# A nanobody interface on the sulfur transfer subunit TusB

A tyrosine on a β-strand, surrounded by acidic helices and loops, marked the site on the target, sulfur transfer complex subunit TusB from Pasteurellaceae. All structures and outcomes here were computed predictions, untested by experiment.

Target sequence: MLYTFSQAVYDKNELNRYFQYMNEDDAVVLWQDGVLLAIKETDLLAESKAPIYVLDTDVQARGLVDLINDNWLISSDDLTELTNEVTPQFAL

Starting nanobody sequence: QVQLVESGGGLVQAGGSLRLSCAASGYKSRLHIMGWFRQAPGKEREGVAAMHIYARGKLYADSVKGRFTISRDKGKNTVYLQMDSLKPEDTATYYCAAGSSLSLSADWDHWGQGTQVTVSS

Co-folded model of the target and the binder:
């Protein structure tokens, strides 16, 4: 399952529950304001079983390039490929 | 399960070039990290290069930086290792691997059978 997070703030208990049930076959995409989770939830993301992707254009638009793990940055073209390969999508 | 098949190994003279290919099959939606390792006779297996499939991250061993380039072919499920300015010290069996963490020293989940690269002086 592809989990897409578009908001900067989520209920902490709900967020923890999603990451608890994820596995290595899932993936996480942080986009729009959701890119802020990459700096606000560093411990949670570090323990994620699912790989973490952060949309590079949304990071750049918010001036966050120096604050976010560069290895997680995904381009729009690569994100399109990822969304075709990891299904279904669960938008949050 | 993912299956990995290497190709492109062979004999080359020092200063020459080779391009290794790794064809991946199976659940490619779970292939997020791929890499190349090598093992010379009498030595431990060492990480050479690794990359994220969908994200920016790439790593190279210091001994190959500037000479080797890891890449992928979108839509063909193939990862490449372009090896330029080859040295006799690069002689080894080269293995393709797939894993979940971008590292040259971590345990990796899936391995190919290997392809021989021999660099003559």
């Amino acid at each position: 399952m592809l989990y897409t997070f578009s908001q900067a703030v989520y209920d902490k208990n709900e967020l923890n529950r999603y990451f608890q049930y994820m596995n290595e076959d899932d993936a996480v995409v942080l986009w729009q304001d959701g890119v802020l989770l990459a700096i606000k939830e560093t411990d949670l993301l570090a323990e994620s079983k699912a790989p973490i992707y952060v949309l590079d254009t949304d990071v750049q638009a918010r001036g966050l390039v120096d604050l976010i793990n560069d290895n997680w940055l995904i381009s729009s073209d690569d994100l399109t490929e990822l969304t075709n390969e990891v299904t279904p999508q669960f938008a949050l | 399960q993912v299956q990995l098949v290497e190709s492109g190994g062979g004999l080359v003279q020092a200063g020459g070039s080779l391009r290794l290919s790794c064809a991946a099959s199976g659940y490619k939606s779970r292939l997020h990290i791929m890499g190349w390792f090598r093992q010379a006779p009498g030595k431990e297996r060492e990480g050479v290069a690794a990359m994220h499939i969908y994200a920016r991250g790439k790593l190279y061993a210091d001994s190959v930086k500037g000479r080797f380039t890891i890449s992928r072919d979108k839509g063909k499920n193939t990862v490449y290792l372009q090896m330029d300015s080859l040295k006799p010290e690069d002689t080894a069996t080269y293995y393709c691997a797939a894993g979940s963490s971008l590292s040259l020293s971590a345990d990796w989940d899936h391995w190919g059978q290997g392809t021989q690269v021999t660099v003559s002086s």

Residues were numbered sequentially along each chain, not by an antibody scheme. In the starting model, the binder's CDR1 and CDR2 loops met at target Tyr53, while its framework Arg72 paired with target Asp78 and Glu81. Each step was made on the running best and compared with it, and only improvements were carried forward.

## CDR2 and the CDR1 edge

Step 1, Y54L, replaced a CDR2 tyrosine that lay against target Tyr53, Glu81 and Leu82. With leucine introduced, the predicted complex was far weaker. No reliable binding geometry emerged, suggesting that a branched aliphatic group could not stand in for the flat ring.

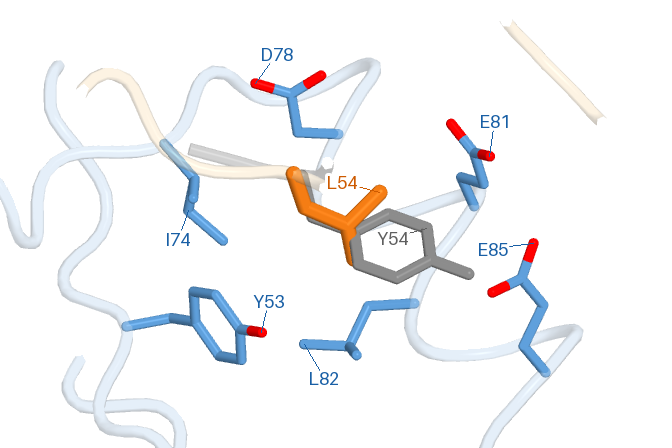
Y54L is shown with the old side chain in gray, the new one in orange, and target residues including Tyr53, Glu81 and Leu82 in blue. In every panel, a dashed line is a polar contact in that particular model; the text goes by what most predictions agree on, which may be fewer bonds.

Step 2, G57R, added a long cationic side chain where a CDR2 glycine had grazed target Asn71. The variant's predicted affinity was far below that of the running best. The binder could not be placed with confidence, perhaps because the loop needed glycine's small size or backbone freedom.

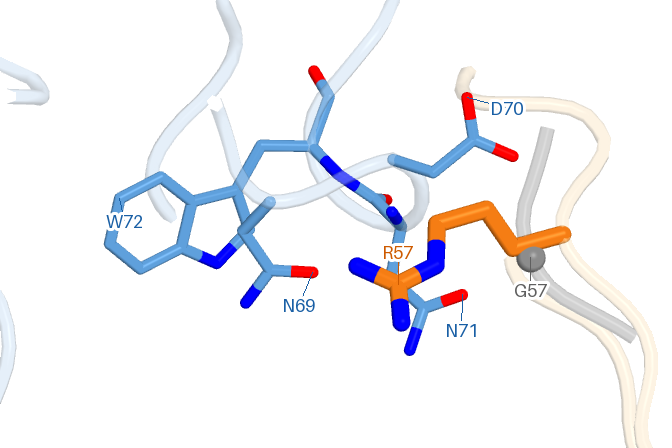
G57R is overlaid on the earlier pose beside target Asp70, Asn71 and Trp72.

Step 3, Y54I, put isoleucine in place of the ring that met target Tyr53, Glu81 and Leu82. The computed verdict was worse. Isoleucine touched target Tyr53, Asp78 and Leu82 but not Glu81. Among other rearrangements, binder Ser29 gained a hydrogen bond to target Asp25 and binder Arg56 lost its salt bridge to target Asp70, so the altered shape probably disturbed how the loops sat.

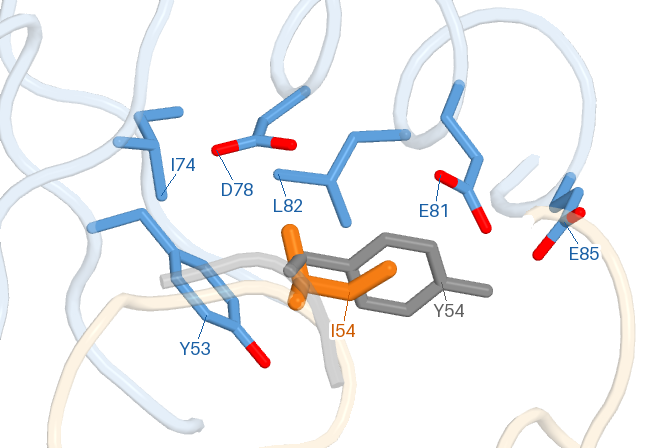
Y54I is shown among target Tyr53, Asp78, Glu81 and Leu82.

Step 4, S29K, replaced a CDR1 serine in marginal contact with target Glu85 and Val86. When lysine was introduced, the modelled complex was about as tight as before, and serine was retained. Lysine rested against target Glu85 without forming a salt bridge, which may explain why the complementary charge brought no clear gain.

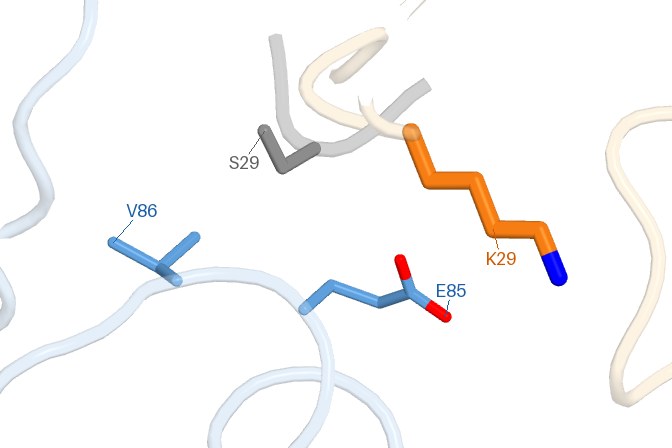
S29K is shown beside target Glu85 and Val86.

Step 5 combined R30H, at a CDR1 arginine salt-bridged to target Asp25, with Y54I, at the ring touching target Tyr53, Glu81 and Leu82. Predicted affinity was far lower than for the running best, and no dependable pose was found. Y54I alone had cost less, so losing the arginine probably added to the damage.

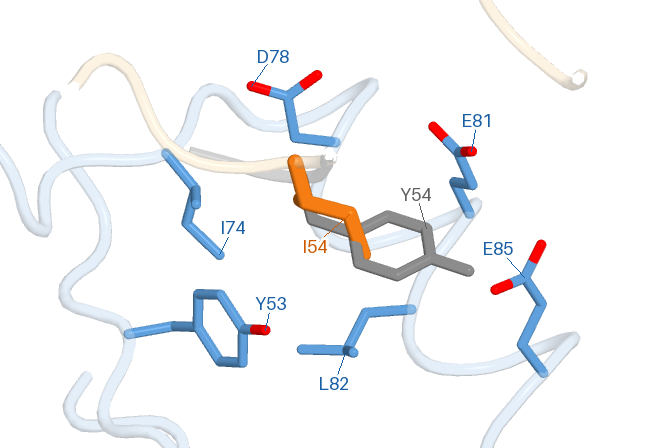
Y54I is shown near target Tyr53, Leu82 and Glu85.

## Around target Tyr53 and Asn71

Step 6, H52N, replaced a CDR2 histidine that leaned on target Asn71 and hydrogen-bonded to its backbone. The prediction was better, and the variant became the running best. Asparagine instead contacted and hydrogen-bonded to target Tyr53, while binder Gly57 gained a backbone-to-backbone hydrogen bond with target Asn71. The smaller amide probably let the loop settle more closely.

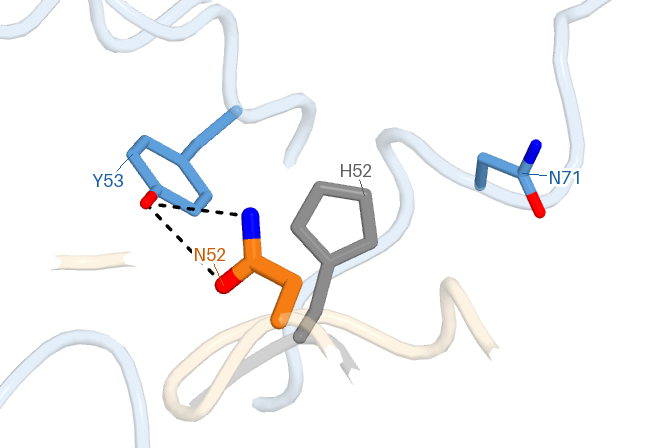
H52N is shown with target Tyr53 and Asn71.

Step 7, Y54W, enlarged the ring that now touched target Tyr53, Glu81, Leu82 and Glu85. With tryptophan in place, the predicted complex was weaker. Tryptophan met the same residues, so the contacts did not explain the loss.

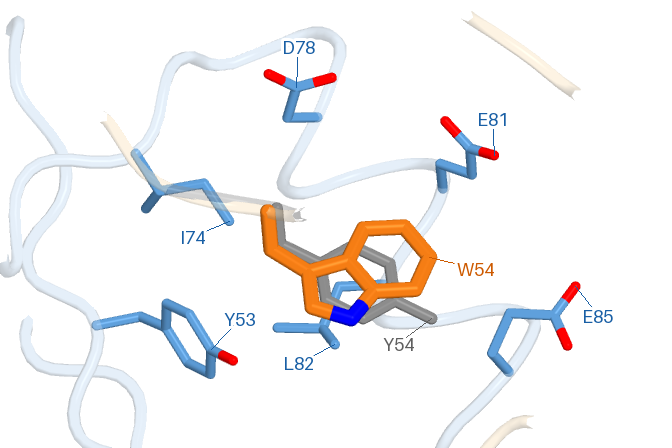
Y54W is shown among target Tyr53, Glu81, Leu82 and Glu85.

Step 8, R56S, shortened a CDR2 arginine that formed salt bridges with target Asp56 and Asp70 and met target Leu73 through packing and a backbone hydrogen bond. The variant had lower predicted affinity than the running best. Serine kept that bond and reached the backbone of target Asp70, but the salt bridges disappeared, as did the bond from binder Gly57 to target Asn71. Arginine's charge and reach apparently suited this acidic patch.

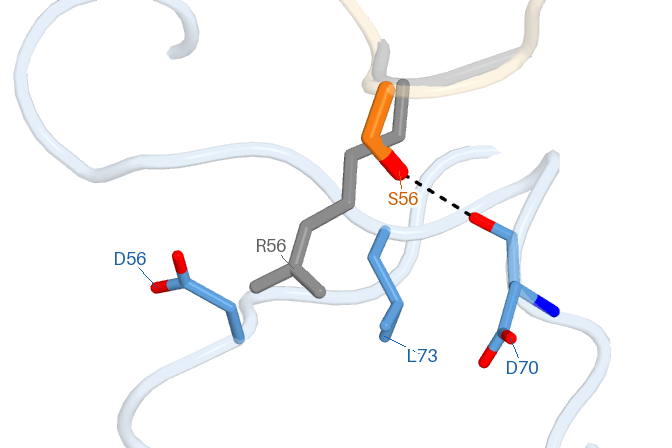
R56S is shown with target Asp56, Asp70 and Leu73.

Step 9 paired N52W, at the asparagine bonded to target Tyr53, with A55V, at a CDR2 alanine tucked against target Tyr53 and Trp72. The computed result was far worse. No convincing pose remained; crowding was a plausible cause, though neither replacement could be blamed alone.

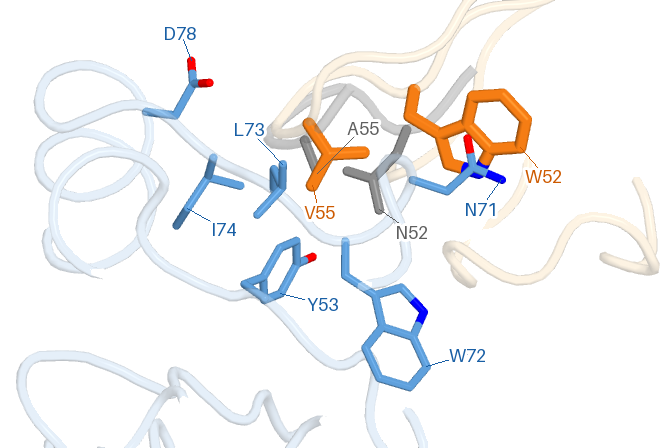
N52W and A55V are shown near target Tyr53, Asn71 and Trp72.

Step 10 introduced H32Q and K58R. In CDR1, His32 had touched target Pro51 and Tyr53 and hydrogen-bonded to the latter, while CDR2 Lys58 had only brushed target Asn71. With both replacements, the predicted complex was tighter, and this became the running best. Glutamine preserved the histidine's contacts and added a hydrogen bond to the backbone of target Asp26, whereas arginine stayed peripheral. That bond was a plausible contributor, but the replacements were not tested separately.

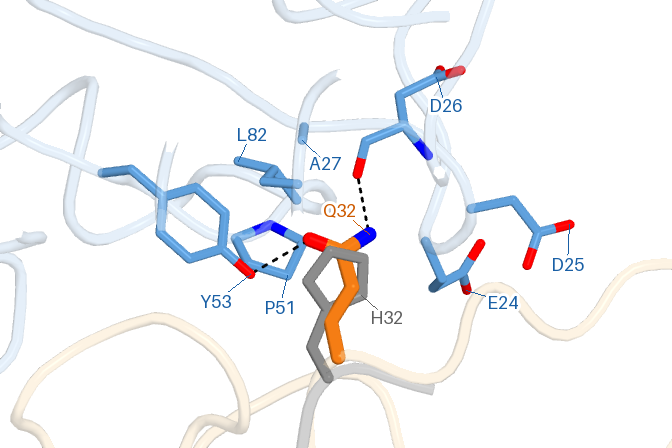
H32Q is shown with target Asp26, Pro51 and Tyr53.

## The CDR2 tip and neighbouring loops

Step 11 combined G57Q, at the glycine backbone-bonded to target Asn71, with G99S, at a CDR3 position lacking steady target contact. Predicted affinity fell far below that of the running best. Glutamine lay against target Asn71 without the backbone bond, binder Ala55 lost contact with target Trp72, and the new serine found no steady partner. Together with step 2, this suggested a need for glycine at position 57, although G99S may also have contributed.

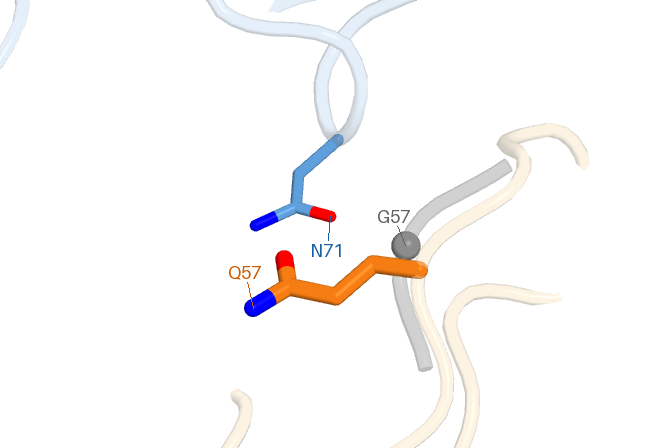
G57Q is shown beside target Asn71.

Step 12 joined Y54L and A55V, changing the ring against target Tyr53, Glu81, Leu82 and Glu85 and the methyl group against target Tyr53 and Trp72. The pair was predicted to be far worse. The binder's placement was uncertain, as with Y54L alone, leaving valine's role unresolved.

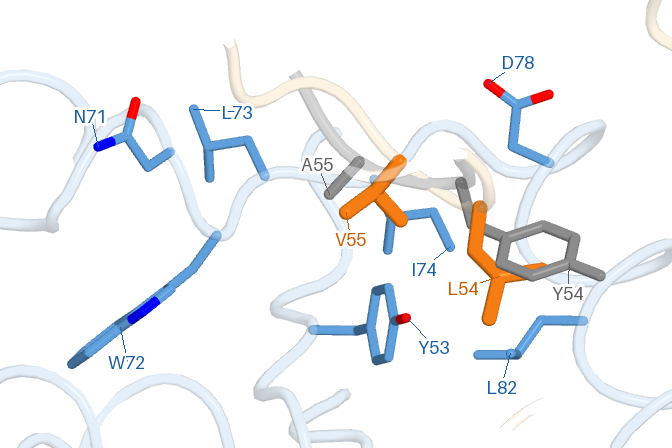
Y54L and A55V are overlaid on the earlier pose near target Tyr53, Trp72 and Leu82.

Step 13 applied Y54F and A55L to the same residues adjoining target Tyr53. When they were introduced, the modelled complex was far weaker and had no reliable pose. Because the aromatic ring survived, the likely causes were the missing hydroxyl, leucine's bulk, or both.

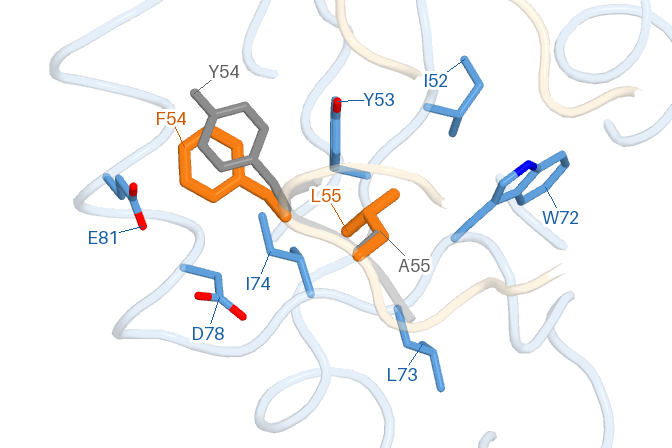
Y54F and A55L are shown near target Tyr53, Trp72 and Glu81.

Step 14 combined S29N, at the serine skimming target Glu85, with Y54E, at the ring spanning target Tyr53 and the Glu81 to Glu85 stretch. The variant's expected affinity was far lower than the running best's. In a shifted pose, asparagine touched target Asp25, and binder Gln32 lost its hydrogen bonds to target Asp26 and Tyr53. Glutamate hydrogen-bonded to target Tyr53 but sat close to target Glu85, so charge repulsion may have contributed.

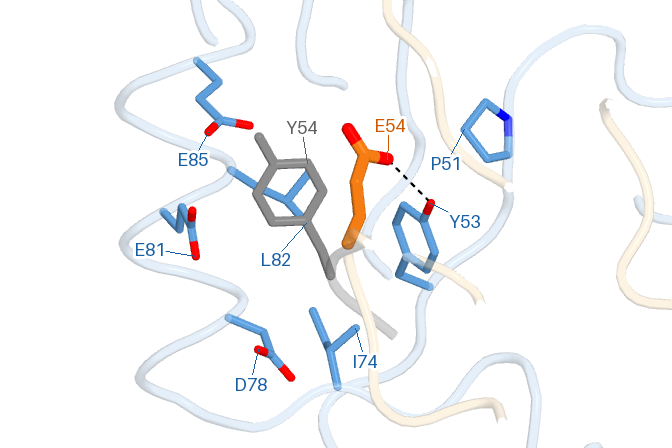
Y54E is shown among target Tyr53, Glu81, Leu82 and Glu85.

Step 15 repeated R56S on the updated running best, where the arginine still bridged target Asp56 and Asp70 and lay along target Leu73. The computed verdict was again worse. Serine bonded to the backbones of target Asp70 and Leu73, which apparently could not make up for the lost salt bridges.

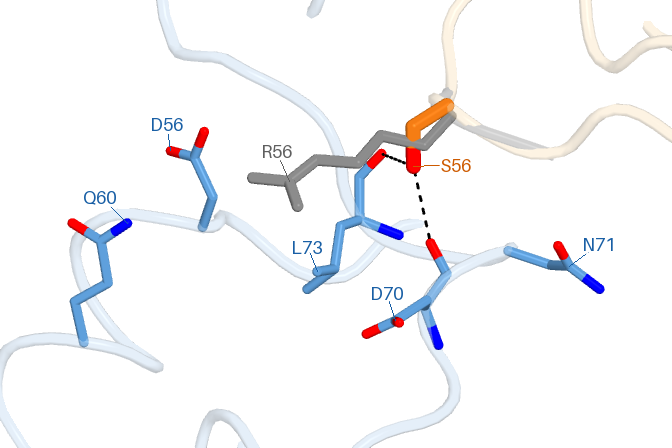
R56S is shown near target Asp56, Asp70, Asn71 and Leu73.

Step 16, A55R, lengthened the small side chain nestled against target Tyr53 and Trp72. With arginine there, the predicted complex was far weaker. It hydrogen-bonded to the backbones of target Ile52 and Asn71 and touched target Tyr53, Trp72 and Leu73. However, binder Gly57 lost its bond to target Asn71, and CDR3 Ser100 and Leu102 lost contact with target Glu24 and Asn71, respectively. The bulk probably won local contacts at the expense of the wider fit.

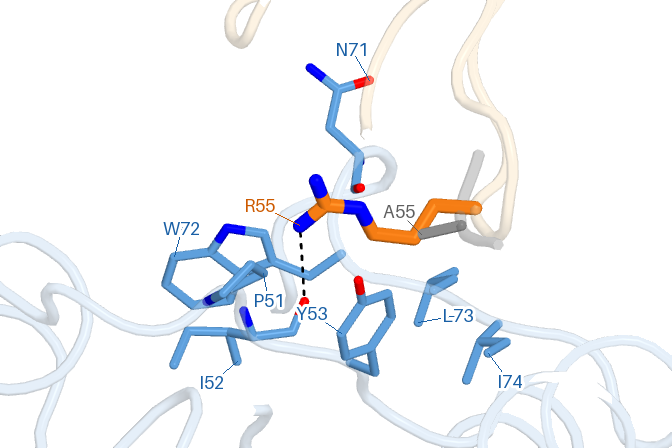
A55R is shown among target Ile52, Tyr53, Asn71 and Trp72.

Step 17 introduced Y54R and A55M where tyrosine had met target Tyr53 and the acidic helix, and alanine had met target Tyr53 and Trp72. Computed affinity was far below that of the running best, and no trustworthy pose emerged. A complementary charge apparently could not offset the combined changes in shape.

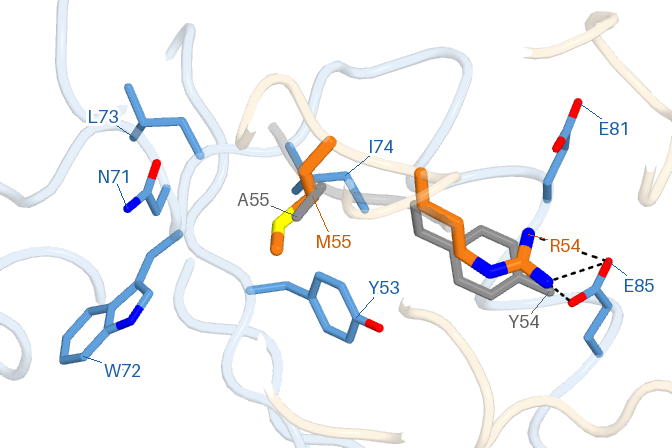
Y54R and A55M are shown near target Tyr53, Trp72, Glu81 and Glu85.

Step 18, Y54I with A55V, put β-branched side chains at both of these positions beside target Tyr53. The prediction was far worse. The pose moved and both residues left target Tyr53, isoleucine meeting target Glu81, Leu82 and Glu85 and valine meeting target Asp78 and Leu82. Binder Arg56 lost its salt bridge to target Asp56, and binder Asp109 approached the like-charged target Glu24. Y54I alone had done less harm in an earlier background, suggesting that valine compounded the mismatch.

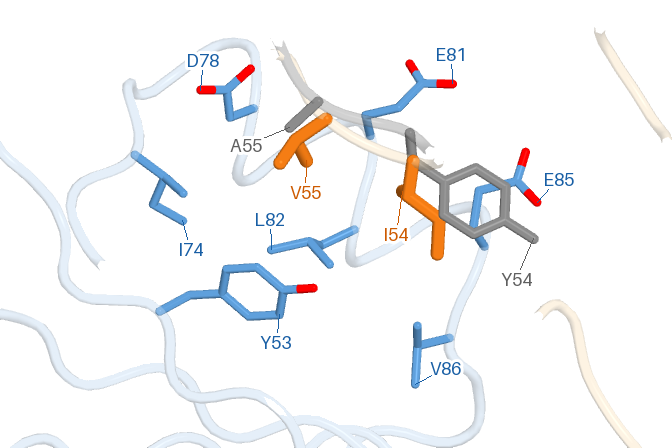
Y54I and A55V are shown near target Tyr53, Asp78, Leu82 and Glu85, with the earlier binder overlaid on the new pose.

## The whole interface

The best design overall came from step 10 and carried H32Q, H52N and K58R. It was predicted to be far better than the start, with a confidently modelled interface.

Final sequence: QVQLVESGGGLVQAGGSLRLSCAASGYKSRLQIMGWFRQAPGKEREGVAAMNIYARGRLYADSVKGRFTISRDKGKNTVYLQMDSLKPEDTATYYCAAGSSLSLSADWDHWGQGTQVTVSS

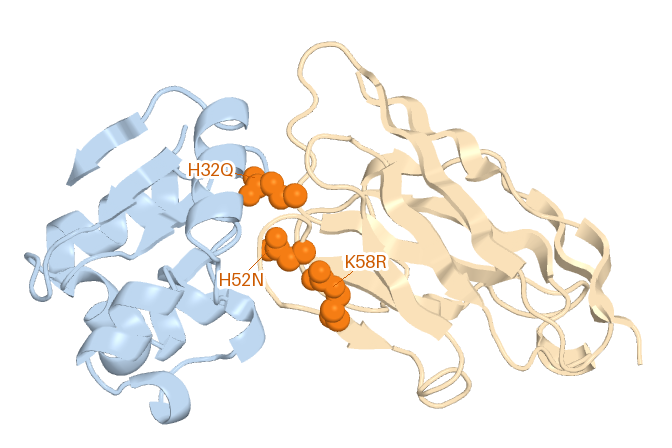
The final complex is shown with the target in pale blue, the binder in pale orange, and the H32Q, H52N and K58R side chains as orange spheres.

The predictions favored a close fit around target Tyr53. On the binder, this meant tyrosine at 54 to span that residue and the adjacent helix, a small alanine at 55 beside target Trp72, and a compact hydrogen-bonding asparagine at 52. Glutamine at 32 also reached the backbone of target Asp26, although its benefit was seen only together with K58R.

Around this core, the predictions favored binder Arg56 against target Asp56 and Asp70, and binder Gly57 against the backbone of target Asn71. Framework Arg72 and Lys74 formed further salt bridges to the target's acidic helix but were never varied. The changes to avoid were aliphatic, charged or larger residues at 54, loss of the arginine at 56, and added bulk at 55 or 57, and possibly at 52. Positive charge was not a general remedy on this acidic surface, and appeared useful where it fitted and reached a carboxylate partner.